Engineer: What surface does the binder cover?

Analyst: A helical stretch and neighboring strands and loops of an intestinal-like fatty acid-binding protein from Arvicolinae. Every structure here, and every gain, loss or tie, is a computational estimate rather than a measurement.

Engineer: The target is: MAFDGSWKVNRNENYETFMEKMGINVVKRKLAMHDNLKLTIRQEGNKFIIKESCRFRNIDVVFELGVNFDYTLADGTELKGTWSLEGNKLTAKFTRVDNGKELIDICEVSGDELIQTYIYEGVEAKRFFKRE

The starting minibinder is: SEEESNAFLMRLLRRLVRALRQGASMEEVRRLAKEFLFAVYFGPEAEFSEEALEGFNFEAYSREELREFFEALEEDLQ

This is the structural model for those sequences.
Amino acid sequence: MAFDGSWKVNRNENYETFMEKMGINVVKRKLAMHDNLKLTIRQEGNKFIIKESCRFRNIDVVFELGVNFDYTLADGTELKGTWSLEGNKLTAKFTRVDNGKELIDICEVSGDELIQTYIYEGVEAKRFFKRE
Amino acid sequence: SEEESNAFLMRLLRRLVRALRQGASMEEVRRLAKEFLFAVYFGPEAEFSEEALEGFNFEAYSREELREFFEALEEDLQ
């Protein structure tokens, strides 16, 4: 499956600005800019099993395509949404519970590159990963 | 307030960095790191809970690795 494997963040574009727009605290933003994020992804049919390995914290994420997925950000912001897959492009349209605003999360694989794109309130950010 | 929260987090970070520079025991360094990271991830108003740090890996890093990271973080925030 195209997403399967281990992916290591290589660089970011506009990620701190996106976090600021999301209302994330400056200390948290600076810590996140140095998170050394690694994604270990396994797709099993419509189910995605992802281990997010950060510098000090590991998080396991599991979702199914088309099934409601609830997620809580580090600052306590609650998101509700559903993942869909078209080709090698995963897309989720999350709604923030606290204000009803939309956060778009896109994860796309092209060869040995995985790109995460975040879109919120007119701000677009990207995180670029290389296959390990 | 956001300003008060930032000030609290910065006080914890500065205490941790000072301990690293002064050669405090690794037990003390890890305690301060746990306090700082707990406040970052769960909020400065949350009551500290070691159970909430399940899934965090504080034992994987040497003193030098922790010092380099947290000194750089403190500098970036100044």

For the first trial, suppose L77K were present. Would this become a poorer binder?

Analyst: Yes, far poorer by prediction. In binder helix 3, L77 rests against target V26, V27 and K30. Lysine keeps no lasting contact, and its charge probably suits the valines badly.

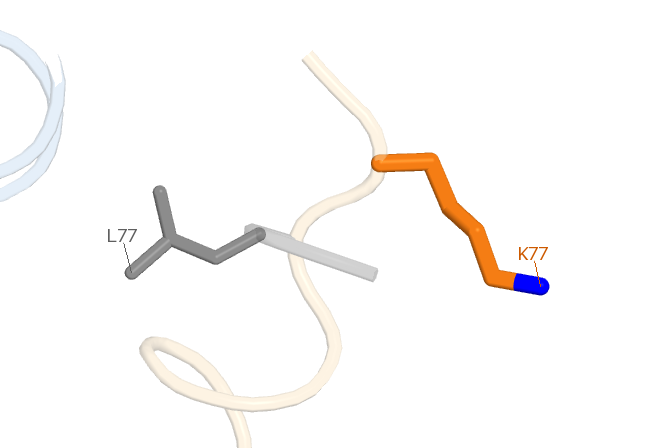
L77K with the old binder overlaid on the new pose and no target residue near enough to draw; close-ups show old side chains gray, new ones orange and target residues blue. Only one of the repeated predictions is pictured each time, with dashes for its possible hydrogen bonds; some don't hold up in repeat predictions, and the text doesn't count them.

Engineer: Is L37M/Y41F harmful or helpful?

Analyst: Neither, the predictions say. In binder helix 2, M37 keeps target L31 but loses F56, while F41 keeps target R57 but loses L31 and A74. Both stay hydrophobic, which may soften the losses.

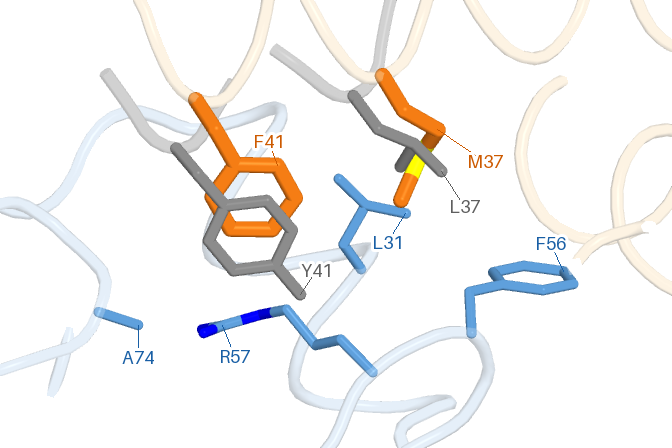
L37M/Y41F beside target L31, F56, R57 and A74.

Engineer: Does it bind better with F69P/L77N?

Analyst: No, it is predicted to be far worse, and its placement is uncertain. In binder helix 3, F69 had spanned target L31, H34, R55 and F56. Proline can disrupt that helix and asparagine replaces a greasy leucine, so either could be responsible.

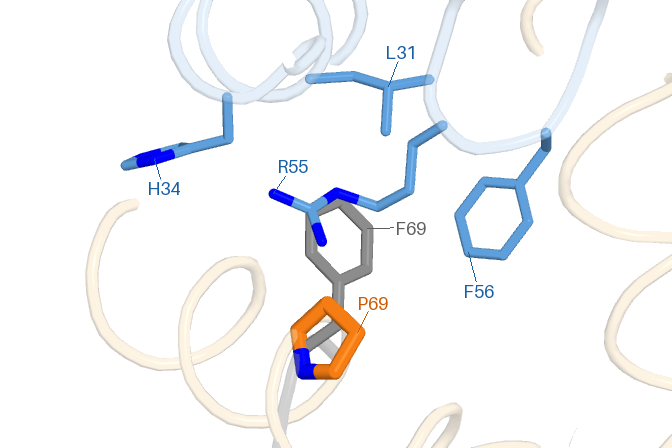
F69P overlaid on the earlier pose, with target L31, H34, R55 and F56.

Engineer: Would F56D/F69Q make it a poorer binder?

Analyst: Yes, much poorer in the model, again without a reliable pose. The binder's loop residue F56 had lain against the target's own F56 and R57. Both mutations swap a contacting ring for a polar group, plausibly costing hydrophobic burial.

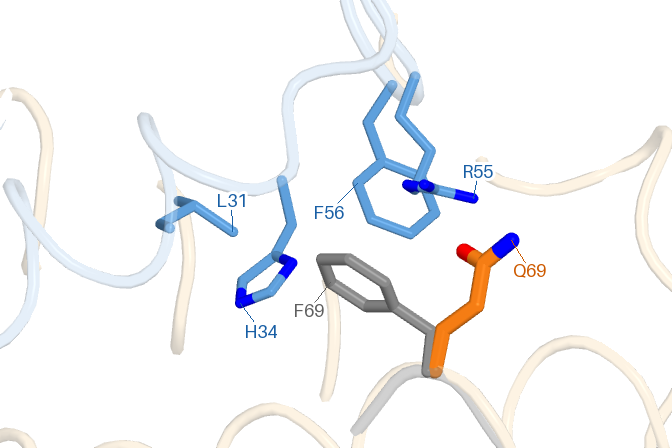
F69Q overlaid on the earlier pose, with target L31, H34, R55 and F56.

Engineer: Does Y41R/L73M harm or help?

Analyst: The predicted harm is large. Binder Y41 touched target L31, R57 and A74; arginine instead puts positive charge near R57, suggesting repulsion. In helix 3, M73 keeps target L31 and trades K30 for V27, so it may contribute too.

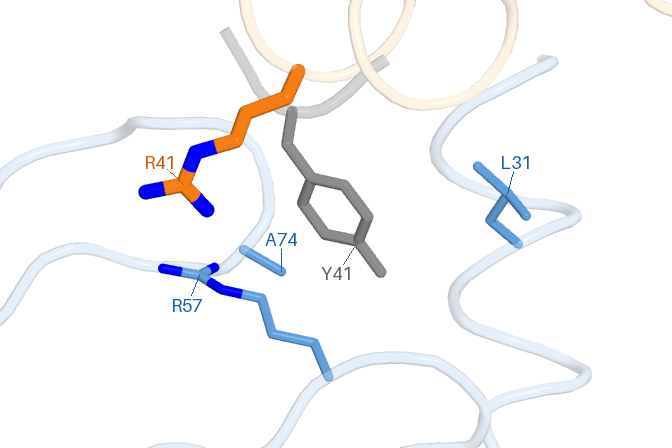
Y41R near target L31, R57 and A74.

Engineer: Is binding better with L37K/D76E?

Analyst: No, it is expected to be far worse. In binder helix 3, E76 preserves aspartate's hydrogen bond to target H34 and adds a salt bridge to K30. But K37 gives up leucine's fit against target L31 and F56, only grazing R55 and F56. That loss probably outweighs the bridge.

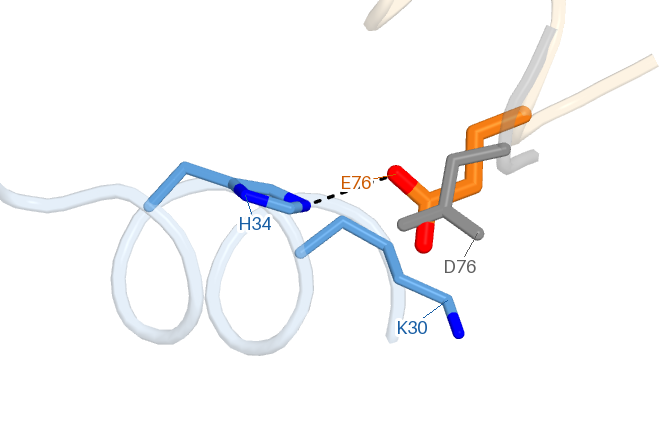
D76E with target K30 and H34.

Engineer: Suppose L37M/F56Y were present. A poorer binder?

Analyst: No, about as good by prediction. Binder M37 retains target L31 and F56. Binder Y56 keeps the ring contacts with target F56 and R57 and adds a hydrogen bond to R57, without evident net benefit.

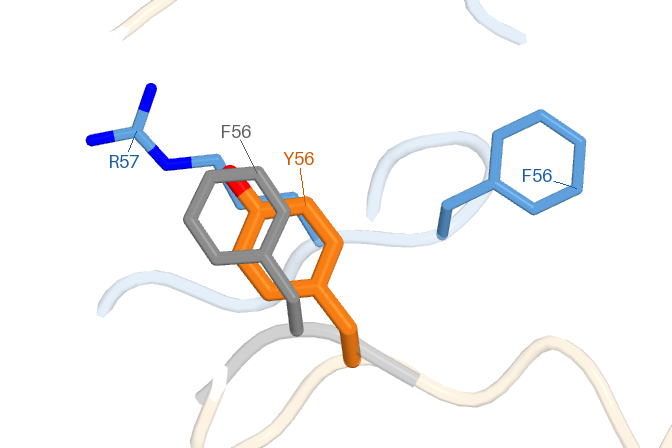
F56Y with target F56 and R57.

Engineer: Is Y41F/L66F harmful or helpful?

Analyst: Helpful in the predictions, so it becomes the working design. Binder F41 keeps target L31 while leaving R57 and A74. In helix 3, F66 meets target F56 as leucine did, perhaps fitting better ring to ring. Binder V40 also reaches target V27, and Y61's hydrogen bonding shifts from the backbone of target R55 to that of C54 and F56. Neither mutation can take sole credit.

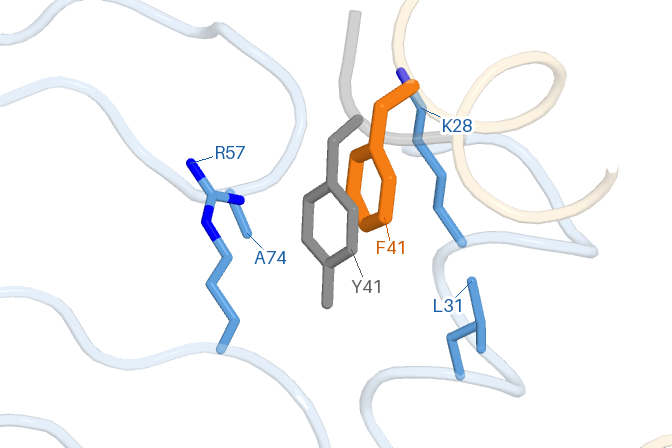
Y41F among target K28, L31, R57 and A74.

Engineer: Does the working design bind better with G55D/Y61F/F66M?

Analyst: No, the model has it far worse. In the binder's loop, D55 loses glycine's backbone hydrogen bond to target N58, and F61 lacks the hydroxyl that bonded to the target backbone. Binder M66 also leaves target F56. Any of these losses could matter.

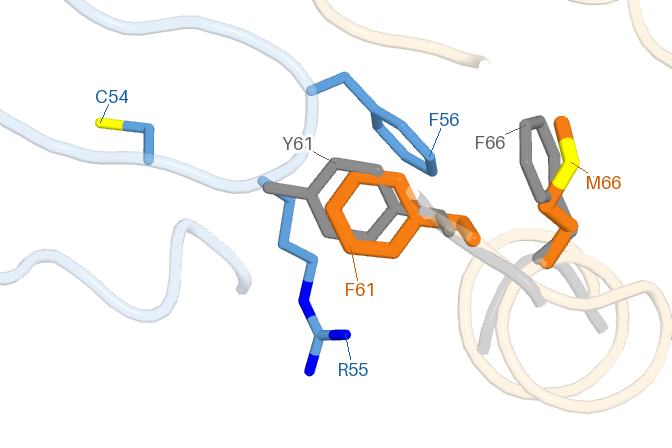
Y61F and F66M near target C54, R55 and F56.

Engineer: Would G55W/A72Y leave it poorer?

Analyst: Yes, far poorer as computed. Binder W55 leans on target R57, and Y72 in helix 3 meets target H34, which alanine only brushed. But the backbone bonds from binder 55 to target N58 and binder N57 to target F56 disappear. The added bulk may displace the loop.

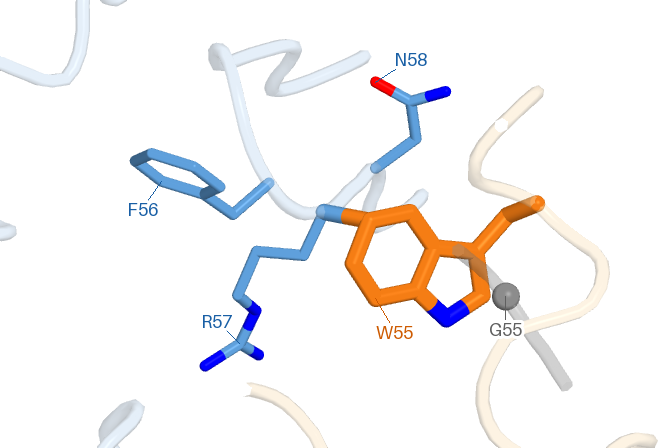
G55W near target F56, R57 and N58.

Engineer: Harmful or helpful: Y61I/F69H?

Analyst: Very harmful, by prediction. Binder I61 still touches target F56 but loses R55 and tyrosine's hydrogen bonds. Binder H69, smaller and more polar than phenylalanine, keeps target R55 and F56 but no longer reaches L31 or H34.

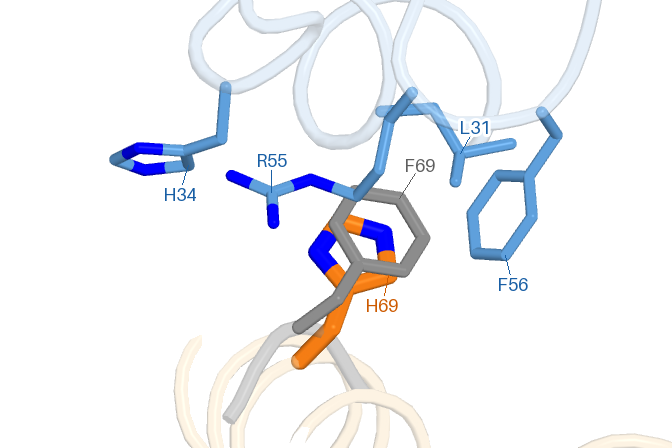
F69H with target L31, H34, R55 and F56.

Engineer: Does it bind better with G55D alone?

Analyst: Yes, the prediction improves, and this is now the working design. Binder D55 keeps the backbone bond to target N58, and binder L37 regains target F56. Aspartate might favor the loop's shape or complement the nearby target arginines, though no salt bridge appears. The earlier triple mutation's drop thus seems to involve Y61F or F66M.

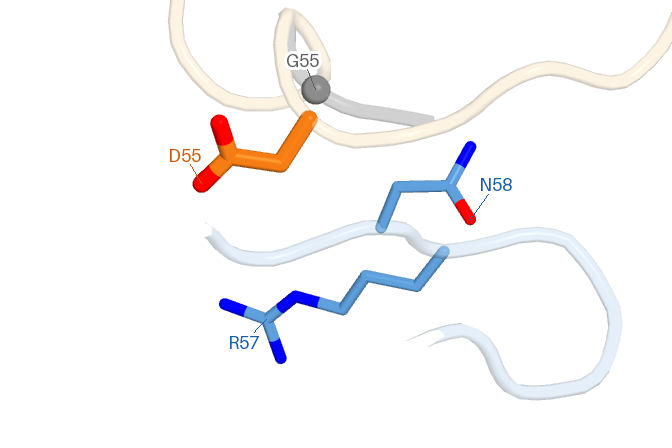
G55D beside target R57 and N58.

Engineer: Suppose Y61F/D76A were present. Would it be poorer?

Analyst: Yes, the predicted drop is large. Binder F61 still lies against target R55 and F56 but cannot make the hydroxyl's bonds. Binder A76 loses the hydrogen bond to target H34 and hardly reaches K30. Both remove polar anchors, so their effects cannot be separated.

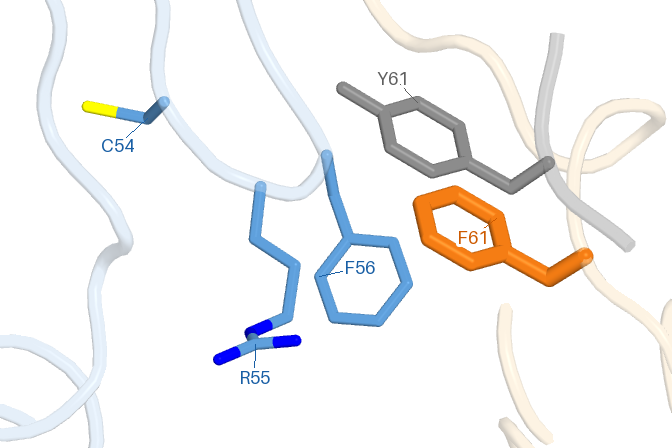
Y61F with target C54, R55 and F56.

Engineer: Is L37M/F38H/F42V harmful or helpful?

Analyst: It is predicted to help, and all three enter the working design. Binder M37 keeps target L31 and loses F56. Positions 38 and 42, also in helix 2, make no sustained target contact before or after. The contacts do not explain this gain.

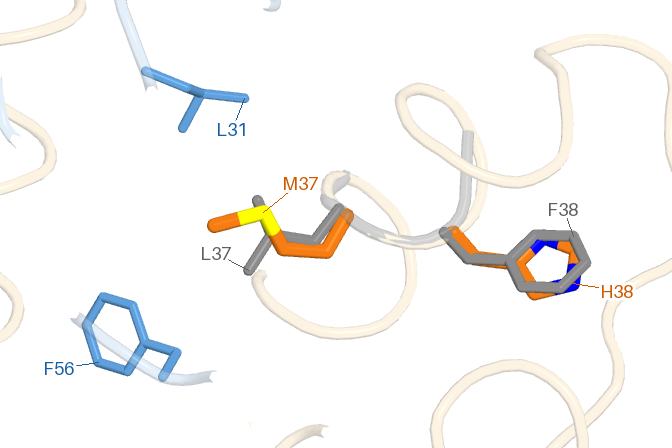
L37M and F38H, with target L31 and F56.

Engineer: Is binding better with S5A/E35R/E45D?

Analyst: No, about the same in the model. These binder positions, in helix 1, helix 2 and the loop, have no lasting target contact in either form. A salt bridge appears between binder D76 and target K30, without a clear benefit.

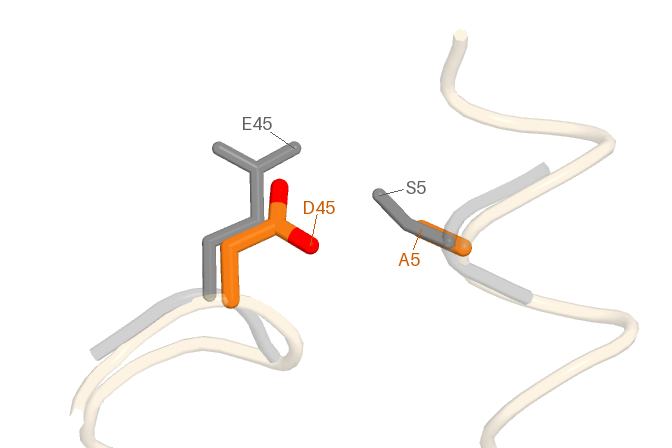
S5A and E45D, with no target residue close enough to draw.

Engineer: Would L9R make it poorer?

Analyst: No, it is expected to be about as good. In binder helix 1, arginine keeps leucine's contact with target V27, presumably through its carbon chain, and adds a hydrogen bond to N25. The working design keeps leucine.

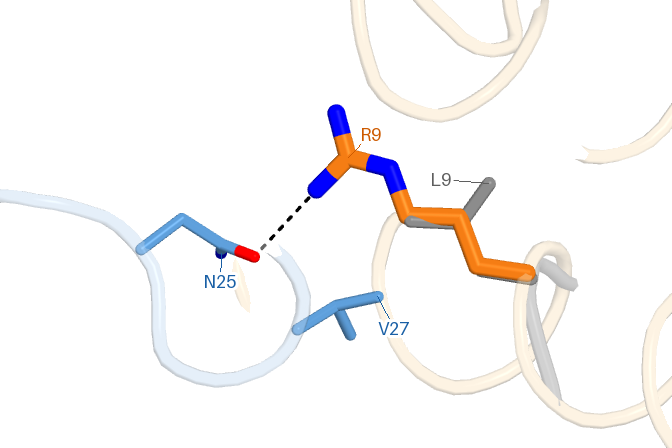
L9R with target N25 and V27.

Engineer: Does N57W/F58M/Y61W harm or help?

Analyst: The predicted harm is large. In the binder's loop, W57 loses the backbone bond to target F56, M58 loses phenylalanine's contact with that residue, and W61 touches target R55 without tyrosine's hydrogen bonds. Binder D55 also releases target N58, and binder F66 and F70 leave target F56, suggesting the loop no longer seats properly.

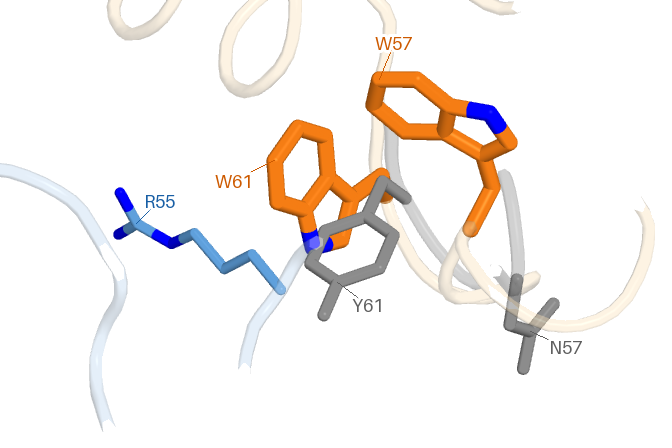
Y61W and N57W near target R55, with the old binder overlaid on the new pose.

Engineer: Which design is best overall?

Analyst: The one carrying L37M/F38H/Y41F/F42V/G55D/L66F, predicted to be far better than the start, with a confidently modelled interface.

Its sequence is: SEEESNAFLMRLLRRLVRALRQGASMEEVRRLAKEFMHAVFVGPEAEFSEEALEDFNFEAYSREEFREFFEALEEDLQ

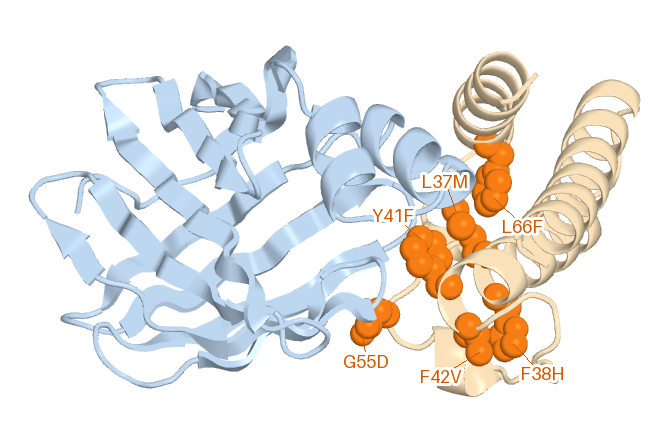
The final complex, with the target pale blue, the binder pale orange and side chains changed from the start as orange spheres.

Engineer: What does this target want from a binder?

Analyst: The predictions favor hydrophobic cover for two patches. Aromatic binder residues 56, 58, 66, 69 and 70 surround target F56, with F69 also reaching L31 and H34. Binder L9, M37, V40, F41, L73 and L77 cover the helical patch around target V27 and L31.

They also favor polar anchors: backbone bonds from binder D55 and N57 to target N58 and F56, the binder's Y61 hydroxyl against the target backbone, and binder D76 beside target K30 and H34.

On the binder, avoid lysine at 77. Mutations tested only in combination also argue against positive charge at 37 or 41, polar residues or proline at 69, aspartate at 56, tryptophan at 55 or 57, and replacing Y61. An added hydrogen bond or salt bridge does not by itself ensure better predicted binding.